# Reshaping a minibinder against a nuclear transport factor 2 family protein

The target is a nuclear transport factor 2 family protein from Actinomycetes, possibly a single domain of it.

Target sequence: MFRMTQYPAPADVAVRFIKAWGSQDMDAVAGLLAEDVTFESPRMKVHGAESTLATLGEFSQVVTGIDVLAVLGDDRQAMIMYDMATGPFGTLRVVDHLIVENGKIKADSIVFDTYELRKAQEG

Starting binder sequence: SVARIYGAMPFALAPMPGPGEPSLKALYNVLKFILKYAGYSDKEVEEVWNRVKDEKSEEAFLKRLKVVLKEAEKERNQ

Predicted complex (target, then binder):
């Protein structure tokens, strides 16, 4: 058995994170966040584990399914692409860019097409 | 459920461009869209809207909405 590090690879952290979040397992999510994590979406930036957990917890409630399409990473970061099924907004294709240090997520930056959300806002 | 309806509102509003609060029109349109998806009638949508529309910030709006949705779901499930 080769043991190169104490911590799982960032790509493994990414998969654990997205699956936990998508199933509303917020205790598991909390275990993967650094205390000083920064979360960024197209409109908002949140700093700190407590605030990030609250935000992710609210967002998780819209999710009815997750299908991970690809994950790539190195020893400090990961990119994970997944389809996120929602009720009202259909399926959204999302990419998270994660910075991972010592097995914990230090930064999570999210990209997805906001068209369906913007369309709902317009009426 | 209340959790799913409520969760959809902050999610739908999060990607709005720029700083500041969403417009009343955007809040109404998103709320109506979500409630119609959840099976609310146009009349029920207006009843919920009238109980939340006068809040002065997005934060206050969402806090009030959670309360109003709990009451509305209780009434609809009787």
């Amino acid at each position: 058995m080769f043991r190169m590090t104490q911590y799982p690879a960032p790509a493994d952290v990414a998969v654990r994170f997205i699956k936990a979040w998508g199933s509303q397992d917020m205790d598991a999510v909390a275990g993967l966040l650094a205390e000083d994590v920064t979360f960024e979406s197209p409109r908002m930036k949140v700093h700190g584990a407590e605030s990030t957990l609250a935000t992710l917890g609210e967002f998780s409630q819209v999710v009815t399914g997750i299908d991970v399409l690809a994950v790539l990473g190195d020893d400090r970061q990961a990119m994970i692409m997944y389809d996120m099924a929602t009720g009202p907004f259909g399926t959204l294709r999302v990419v998270d860019h994660l910075i991972v240090e010592n097995g914990k997520i230090k930064a999570d930056s999210i990209v997805f097409d906001t068209y369906e959300l913007r369309k709902a806002q317009e009426g | 459920s209340v959790a799913r309806i409520y969760g959809a509102m902050p999610f739908a509003l999060a990607p709005m461009p720029g700083p500041g609060e969403p417009s009343l029109k955007a809040l109404y349109n998103v709320l109506k869209f979500i409630l119609k998806y959840a099976g609310y009638s146009d009349k029920e949508v207006e009843e919920v809207w009238n109980r939340v529309k006068d809040e002065k910030s997005e934060e206050a709006f969402l806090k009030r909405l959670k309360v109003v949705l709990k009451e509305a779901e209780k009434e609809r499930n009787q």

All structures and effects described here come from computation, and none from experiment.

## Helix 2 and the middle of helix 1

The first step changes the binder's alanine 26 to leucine, at a helix 2 position that rests against target Gln121. The predicted effect on binding is neutral, so the starting design remains the baseline, the best design so far on which each step builds. Leucine meets the same glutamine while binder Asn29 and Val30 each lose a contact, so the extra bulk seems to buy nothing.

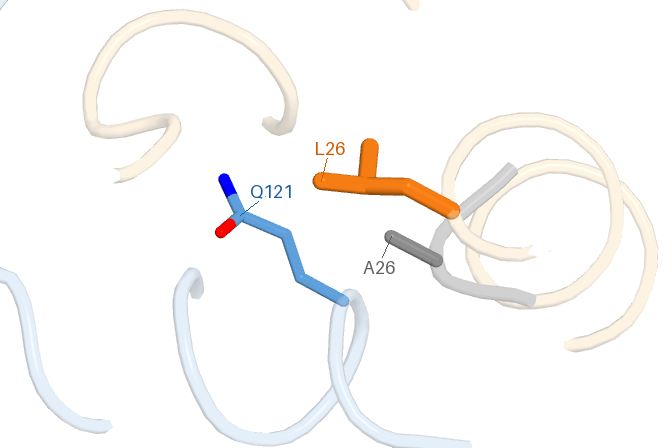
Alanine 26 to leucine beside target Gln121, with the old side chain gray, the new one orange and target residues blue. In every panel, a dashed line is a polar contact in that particular model; the text counts only contacts that most of the models share.

Further along helix 2, the next step takes isoleucine 34 to arginine. The isoleucine lies against target Phe89. Relative to the baseline, this greatly weakens the predicted association. No reliable bound arrangement emerges, plausibly because a long, charged side chain is a poor replacement for hydrocarbon in a nonpolar patch.

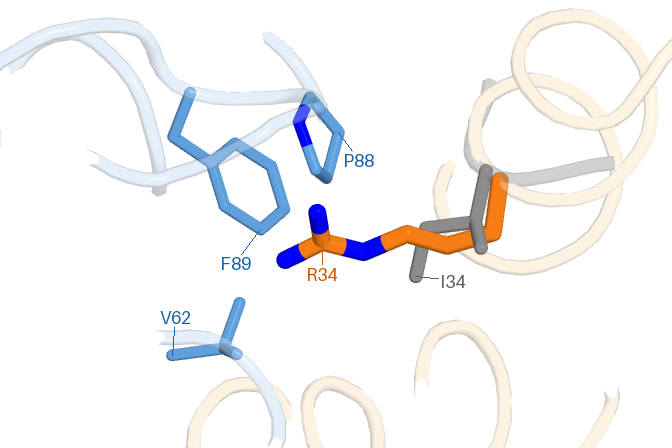
Isoleucine 34 to arginine, with target Val62, Pro88 and Phe89.

In helix 1, glycine 7 to proline is paired with phenylalanine 11 to tyrosine. Gly7 grazes target Glu58 and Gln61, while Phe11 nestles among target Phe59, Val62, Met84, Phe89, Leu92 and Leu117. According to the prediction, this variant binds far worse than the baseline, and its placement is uncertain. Proline may distort the helix, or the tyrosine hydroxyl may be costly to bury; the pairing cannot tell these apart.

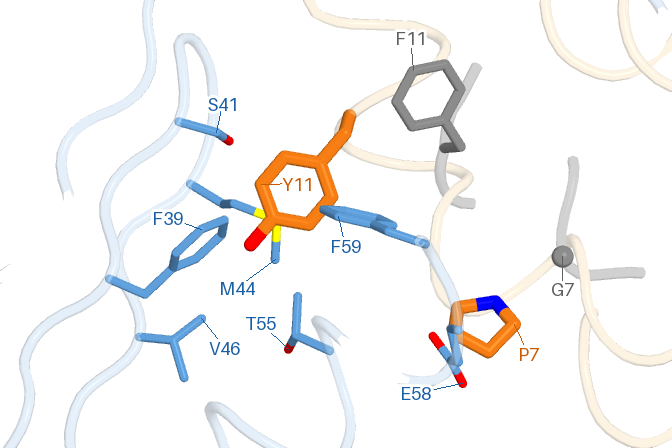
Glycine 7 to proline and phenylalanine 11 to tyrosine, with target residues including Met44, Glu58 and Phe59.

## The edges near target Gln61 and Pro88

Binder Arg4 donates a hydrogen bond to the backbone of target Gln61. After changing arginine 4 to glutamine, predicted binding remains comparable, and the baseline stands. The glutamine only brushes target Gln61 and Thr64, which suggests that the original bond contributes little.

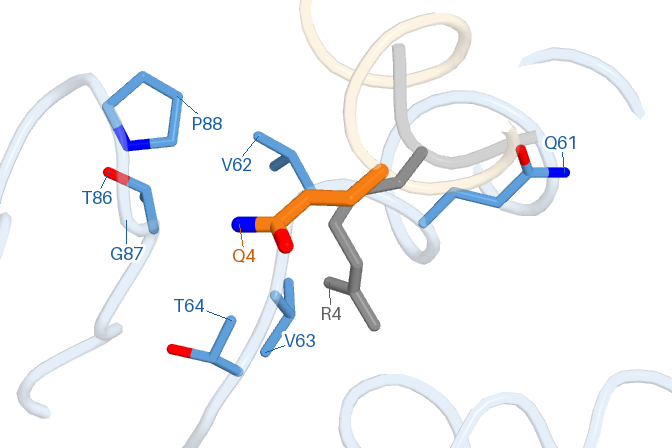
Arginine 4 to glutamine, with target Gln61, Val62 and Thr64.

The neighboring substitution is alanine 3 to glutamine, where the alanine scarcely reaches target Gln61. As modeled, it appears to leave binding about the same and is not kept. Gln3 forms a hydrogen bond to target Gln61, but binder Arg4 and Leu13 lose their bonds to the target, so gain and loss may cancel.

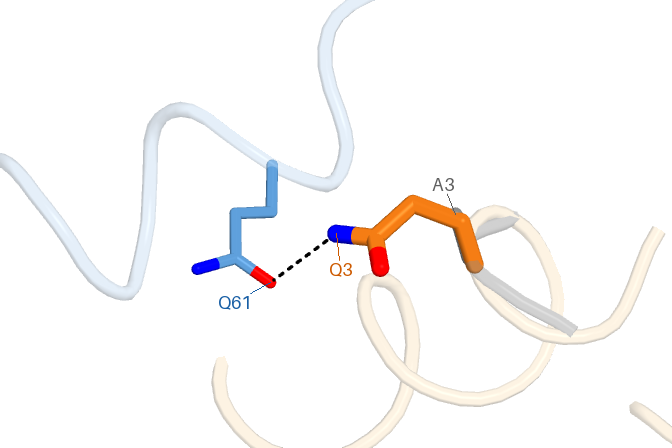
Alanine 3 to glutamine beside target Gln61.

Back on helix 2, one step combines isoleucine 34 to asparagine with tyrosine 37 to asparagine. Ile34 touches target Phe89, and Tyr37 covers target Gly87 and Pro88. The computed effect is strongly unfavorable for binding, with no dependable complex. Short polar side chains probably cannot cover this largely nonpolar loop, though neither substitution is tested alone.

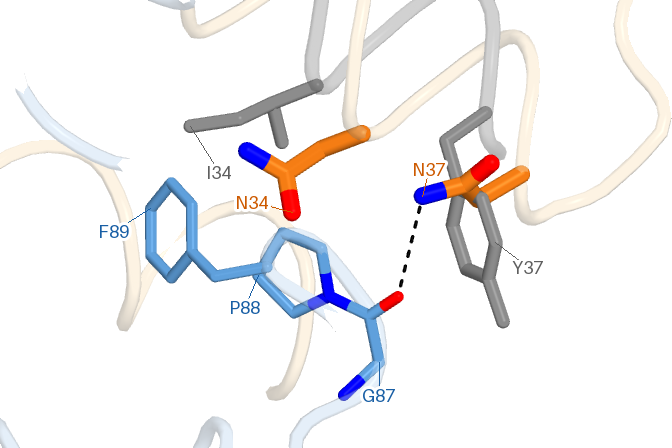
Isoleucine 34 and tyrosine 37, each to asparagine, with target Gly87, Pro88 and Phe89.

## The two ends of helix 1

The next step changes alanine 14 to aspartate. Ala14 touches target Phe59 and shares a backbone hydrogen bond with target Arg43. Relative to the baseline, the substitution greatly strengthens the predicted association, and it is carried forward.

Asp14 hydrogen-bonds to target Ser41 and the Arg43 backbone and lies against Pro42 and Phe59. The backbone of binder Pro15 also gains a bond to target Gln121. The likely advantage is that a short carboxylate can accept hydrogen bonds from this target loop, which a methyl group cannot do.

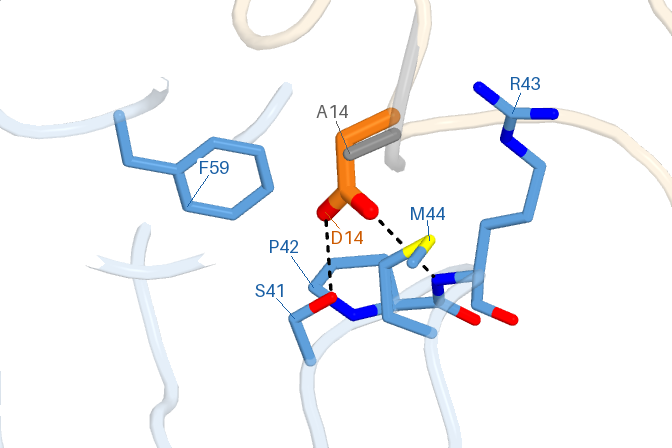
Alanine 14 to aspartate, with target Ser41, Pro42, Arg43 and Phe59.

Alanine 12 to leucine then comes together with proline 15 to lysine. Ala12 contacts target Phe89, Pro15 contacts target Thr114 and Leu117, and both bond through their backbones to target Gln121. The prediction has this variant binding far worse than the baseline. It finds no convincing placement, perhaps because one or both longer side chains disturb a close fit.

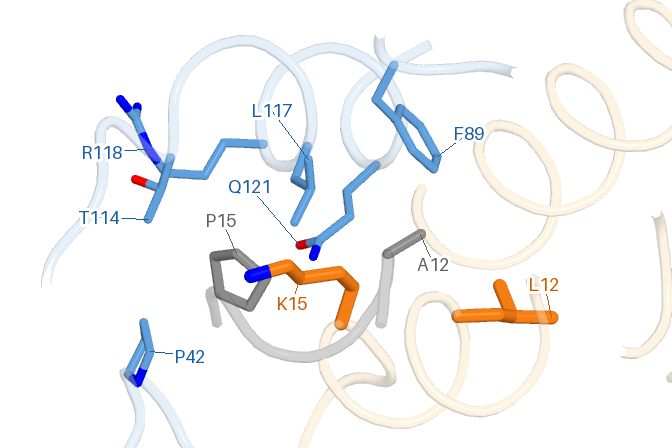
Alanine 12 to leucine and proline 15 to lysine, with target Phe89, Thr114, Leu117 and Gln121.

At the other end of the helix, alanine 3 to proline replaces a residue that only skims target Gln61. Predicted binding deteriorates sharply, leaving no trustworthy complex. So slight a contact does not explain the loss. Since glutamine is tolerated here, proline's constraint on the backbone is a possible cause.

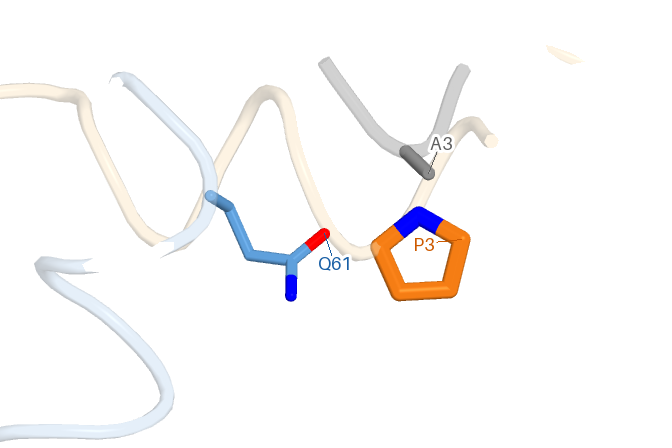
Alanine 3 to proline beside target Gln61.

What is modeled next is alanine 12 to tyrosine, at the position touching target Phe89 and Gln121, and it appears to impair binding severely. The bound arrangement is again uncertain. A large ring may be hard to accommodate here without shifting the neighboring contacts.

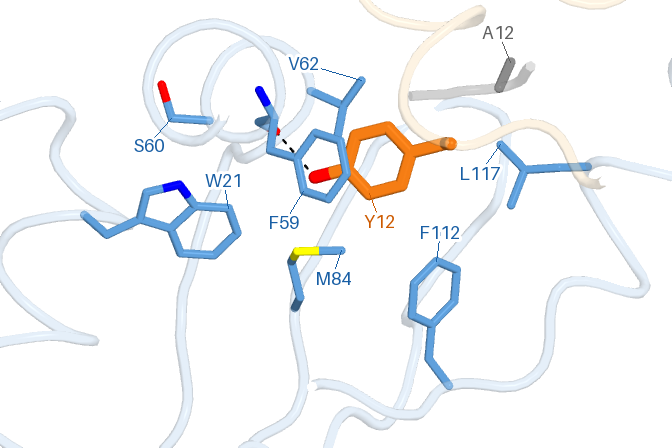
Alanine 12 to tyrosine, with target residues including Phe59, Met84 and Leu117.

## The binder's loop and the flank of helix 1

This step joins proline 15 to phenylalanine with alanine 26 to glutamate. Pro15 sits on target Thr114 and Leu117, and Ala26 on target Gln121. The predicted effect is unfavorable for binding. Phe15 occupies a different target patch, made of Ser41, Pro42, Phe59, Ile110 and Phe112, while Glu26 hardly meets Gln121. Binder Ala12 loses its bond to target Gln121 and binder Asp14 its contact with target Pro42, so the new packing may cost more than it gains.

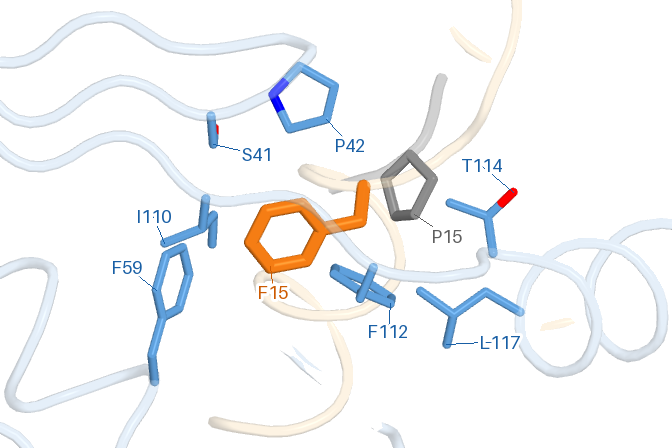
Proline 15 to phenylalanine, with target Pro42, Phe59, Phe112 and Leu117.

Glycine 7 to alanine adds a methyl group where helix 1 passes lightly over target Glu58 and Gln61. This strengthens the predicted association, and Ala7 joins Asp14 in the baseline. The alanine settles against target Gln61, although binder Phe11 loses touch with target Phe112, and Asp14 with target Phe59. It probably fills a small gap, and alanine also favors a helix more than glycine does.

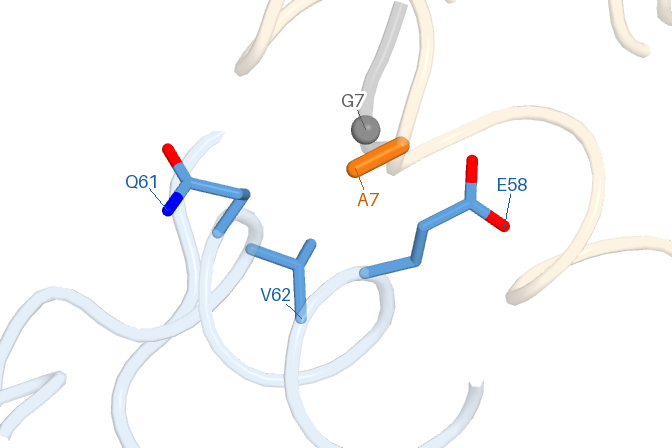
Glycine 7 to alanine, with target Glu58, Gln61 and Val62.

Proline 15 to phenylalanine is now made alone, again replacing the ring that rests on target Thr114 and Leu117. According to the prediction, the variant binds far worse than the baseline. Phe15 finds the same alternative patch, and binder Ala12 and Asp14 lose the same contacts as before. Proline's compact, rigid ring seems to hold this stretch in a shape that extra aromatic contact cannot make up for.

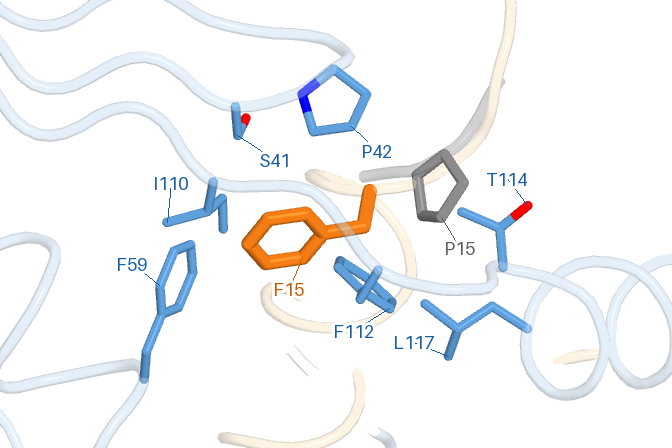
Proline 15 to phenylalanine, with target Ser41, Ile110, Phe112 and Thr114.

Binder Tyr6 makes only glancing contact with target Glu58. After changing tyrosine 6 to histidine, computed binding deteriorates greatly, and the binder cannot be placed with confidence. The contacts offer no explanation, though the tyrosine might support the binder's own fold.

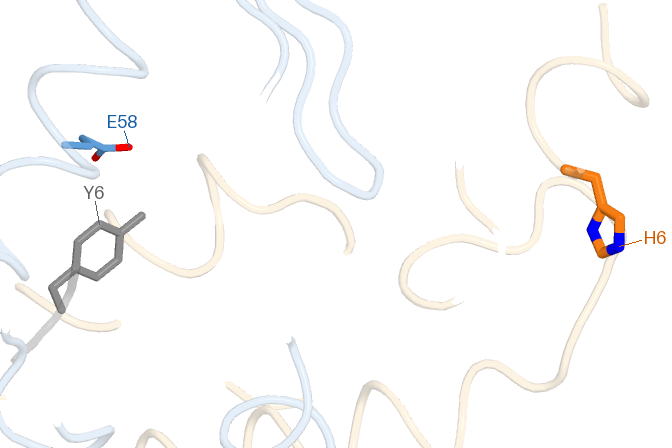
Tyrosine 6 to histidine beside target Glu58.

In the binder's loop, methionine 16 to tyrosine replaces a side chain lying along target Arg43. As modeled, it appears to impair binding, and the baseline is unchanged. Tyrosine lies along the same arginine, so the contacts leave the decline unexplained.

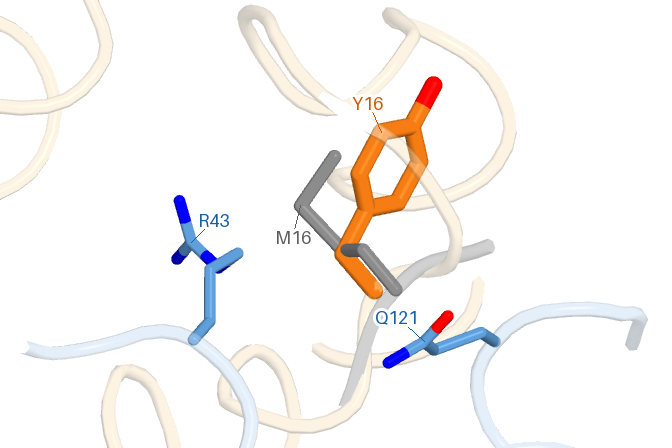
Methionine 16 to tyrosine, with target Arg43 and Gln121.

Next comes arginine 4 to threonine. In the current baseline, Arg4 merely brushes target Gln61, Val62 and Thr64. The predicted effect is unfavorable for binding, so arginine stays. Thr4 does gain a hydrogen bond to the backbone of target Gln61, another sign that this bond is a poor guide to the outcome.

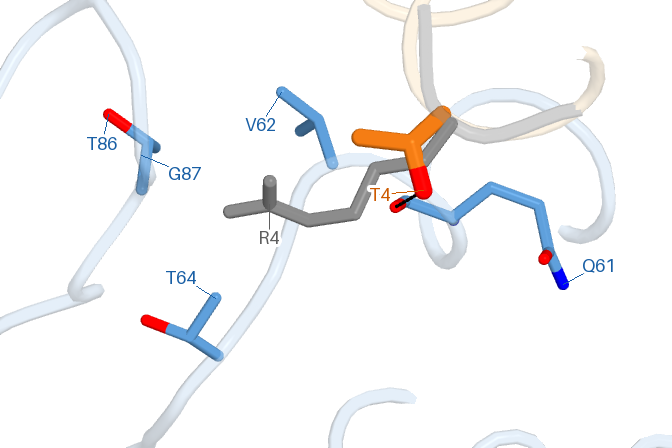
Arginine 4 to threonine, with target Gln61, Val62 and Thr64.

The following step makes alanine 12 to tyrosine and proline 15 to phenylalanine together. Ala12 rests on target Phe89 and Pro15 on target Thr114 and Leu117, with both backbones bonded to target Gln121. Relative to the baseline, the pair greatly weakens the predicted association. Tyr12 lies against target Phe89, Leu117 and Gln121 and hydrogen-bonds to the glutamine, while Phe15 returns to its alternative patch and binder Asp14 again loses target Pro42. The added contacts apparently cannot replace the fit of the two small residues.

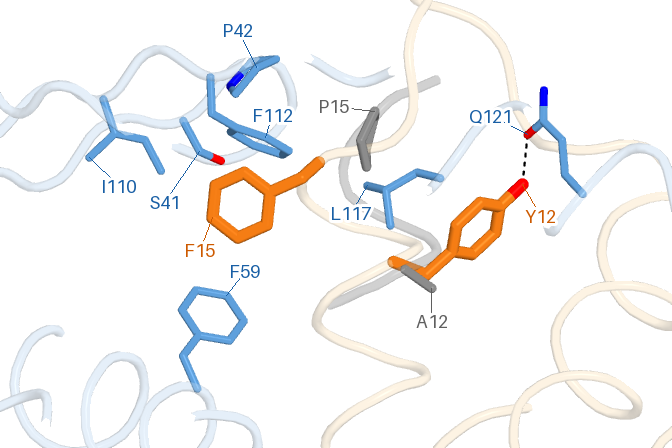
Alanine 12 to tyrosine and proline 15 to phenylalanine, with target Pro42, Phe59, Phe112, Leu117 and Gln121.

Another step makes arginine 4 to threonine and methionine 16 to tyrosine together. Arg4 lightly touches the region around target Gln61, and Met16 lies along target Arg43. According to the prediction, this variant binds better than the baseline, and both substitutions are kept.

Tyr16 now lies against target Gln121, and Thr4 only grazes target Gln61 and Val62. Binder Ala7 gains contact with target Glu58, while binder Pro15 gains target Pro42 and gives up its bond to Gln121. Each substitution is predicted to be unfavorable alone, so the benefit belongs to the combination, perhaps through a small shift in how the binder sits.

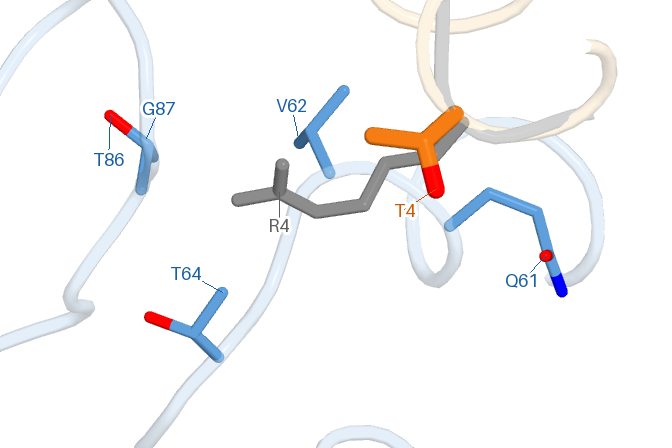
Arginine 4 to threonine, with target Gln61, Val62, Thr64 and Thr86.

## The interface as a whole

The best design carries Thr4, Ala7, Asp14 and Tyr16. It is predicted to bind far better than the starting design, and its interface is modeled with confidence.

Final binder sequence: SVATIYAAMPFALDPYPGPGEPSLKALYNVLKFILKYAGYSDKEVEEVWNRVKDEKSEEAFLKRLKVVLKEAEKERNQ

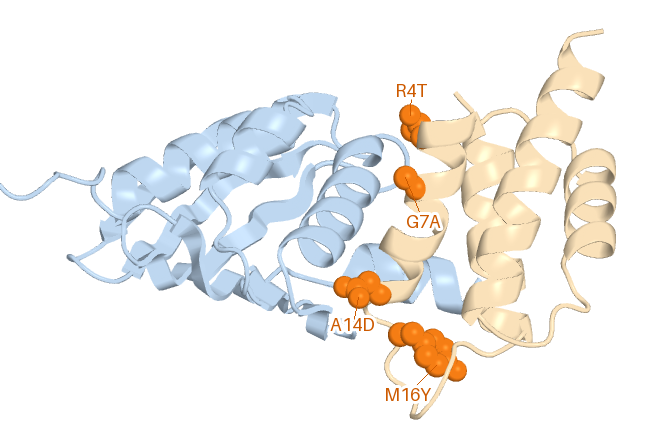
The whole final complex, with the target pale blue, the binder pale orange and the side chains that differ from the start as orange spheres.

The predictions favor a nonpolar center, with binder Phe11 in the pocket around target Phe59, Met84 and Phe89, and binder Phe33, Ile34 and Tyr37 over the target loop from Gly87 to Phe89. Beside it, the largest gain comes from aspartate at binder position 14, a short hydrogen-bond acceptor facing target Ser41 and Arg43. Binder Asn29 bonds to the backbone of target Gln121 and Glu122, and binder Glu58 forms a salt bridge with target Arg43, though neither position is varied.

Elsewhere on the binder, the predictions favor compact residues at the close contacts, namely alanine at 7 and 12 and proline at 15. They also favor keeping Tyr6, and taking Thr4 and Tyr16 only as a pair. They count against arginine at 34, asparagines at 34 and 37 together, bulky side chains at 12 or 15, proline at 3, and proline at 7 combined with tyrosine at 11.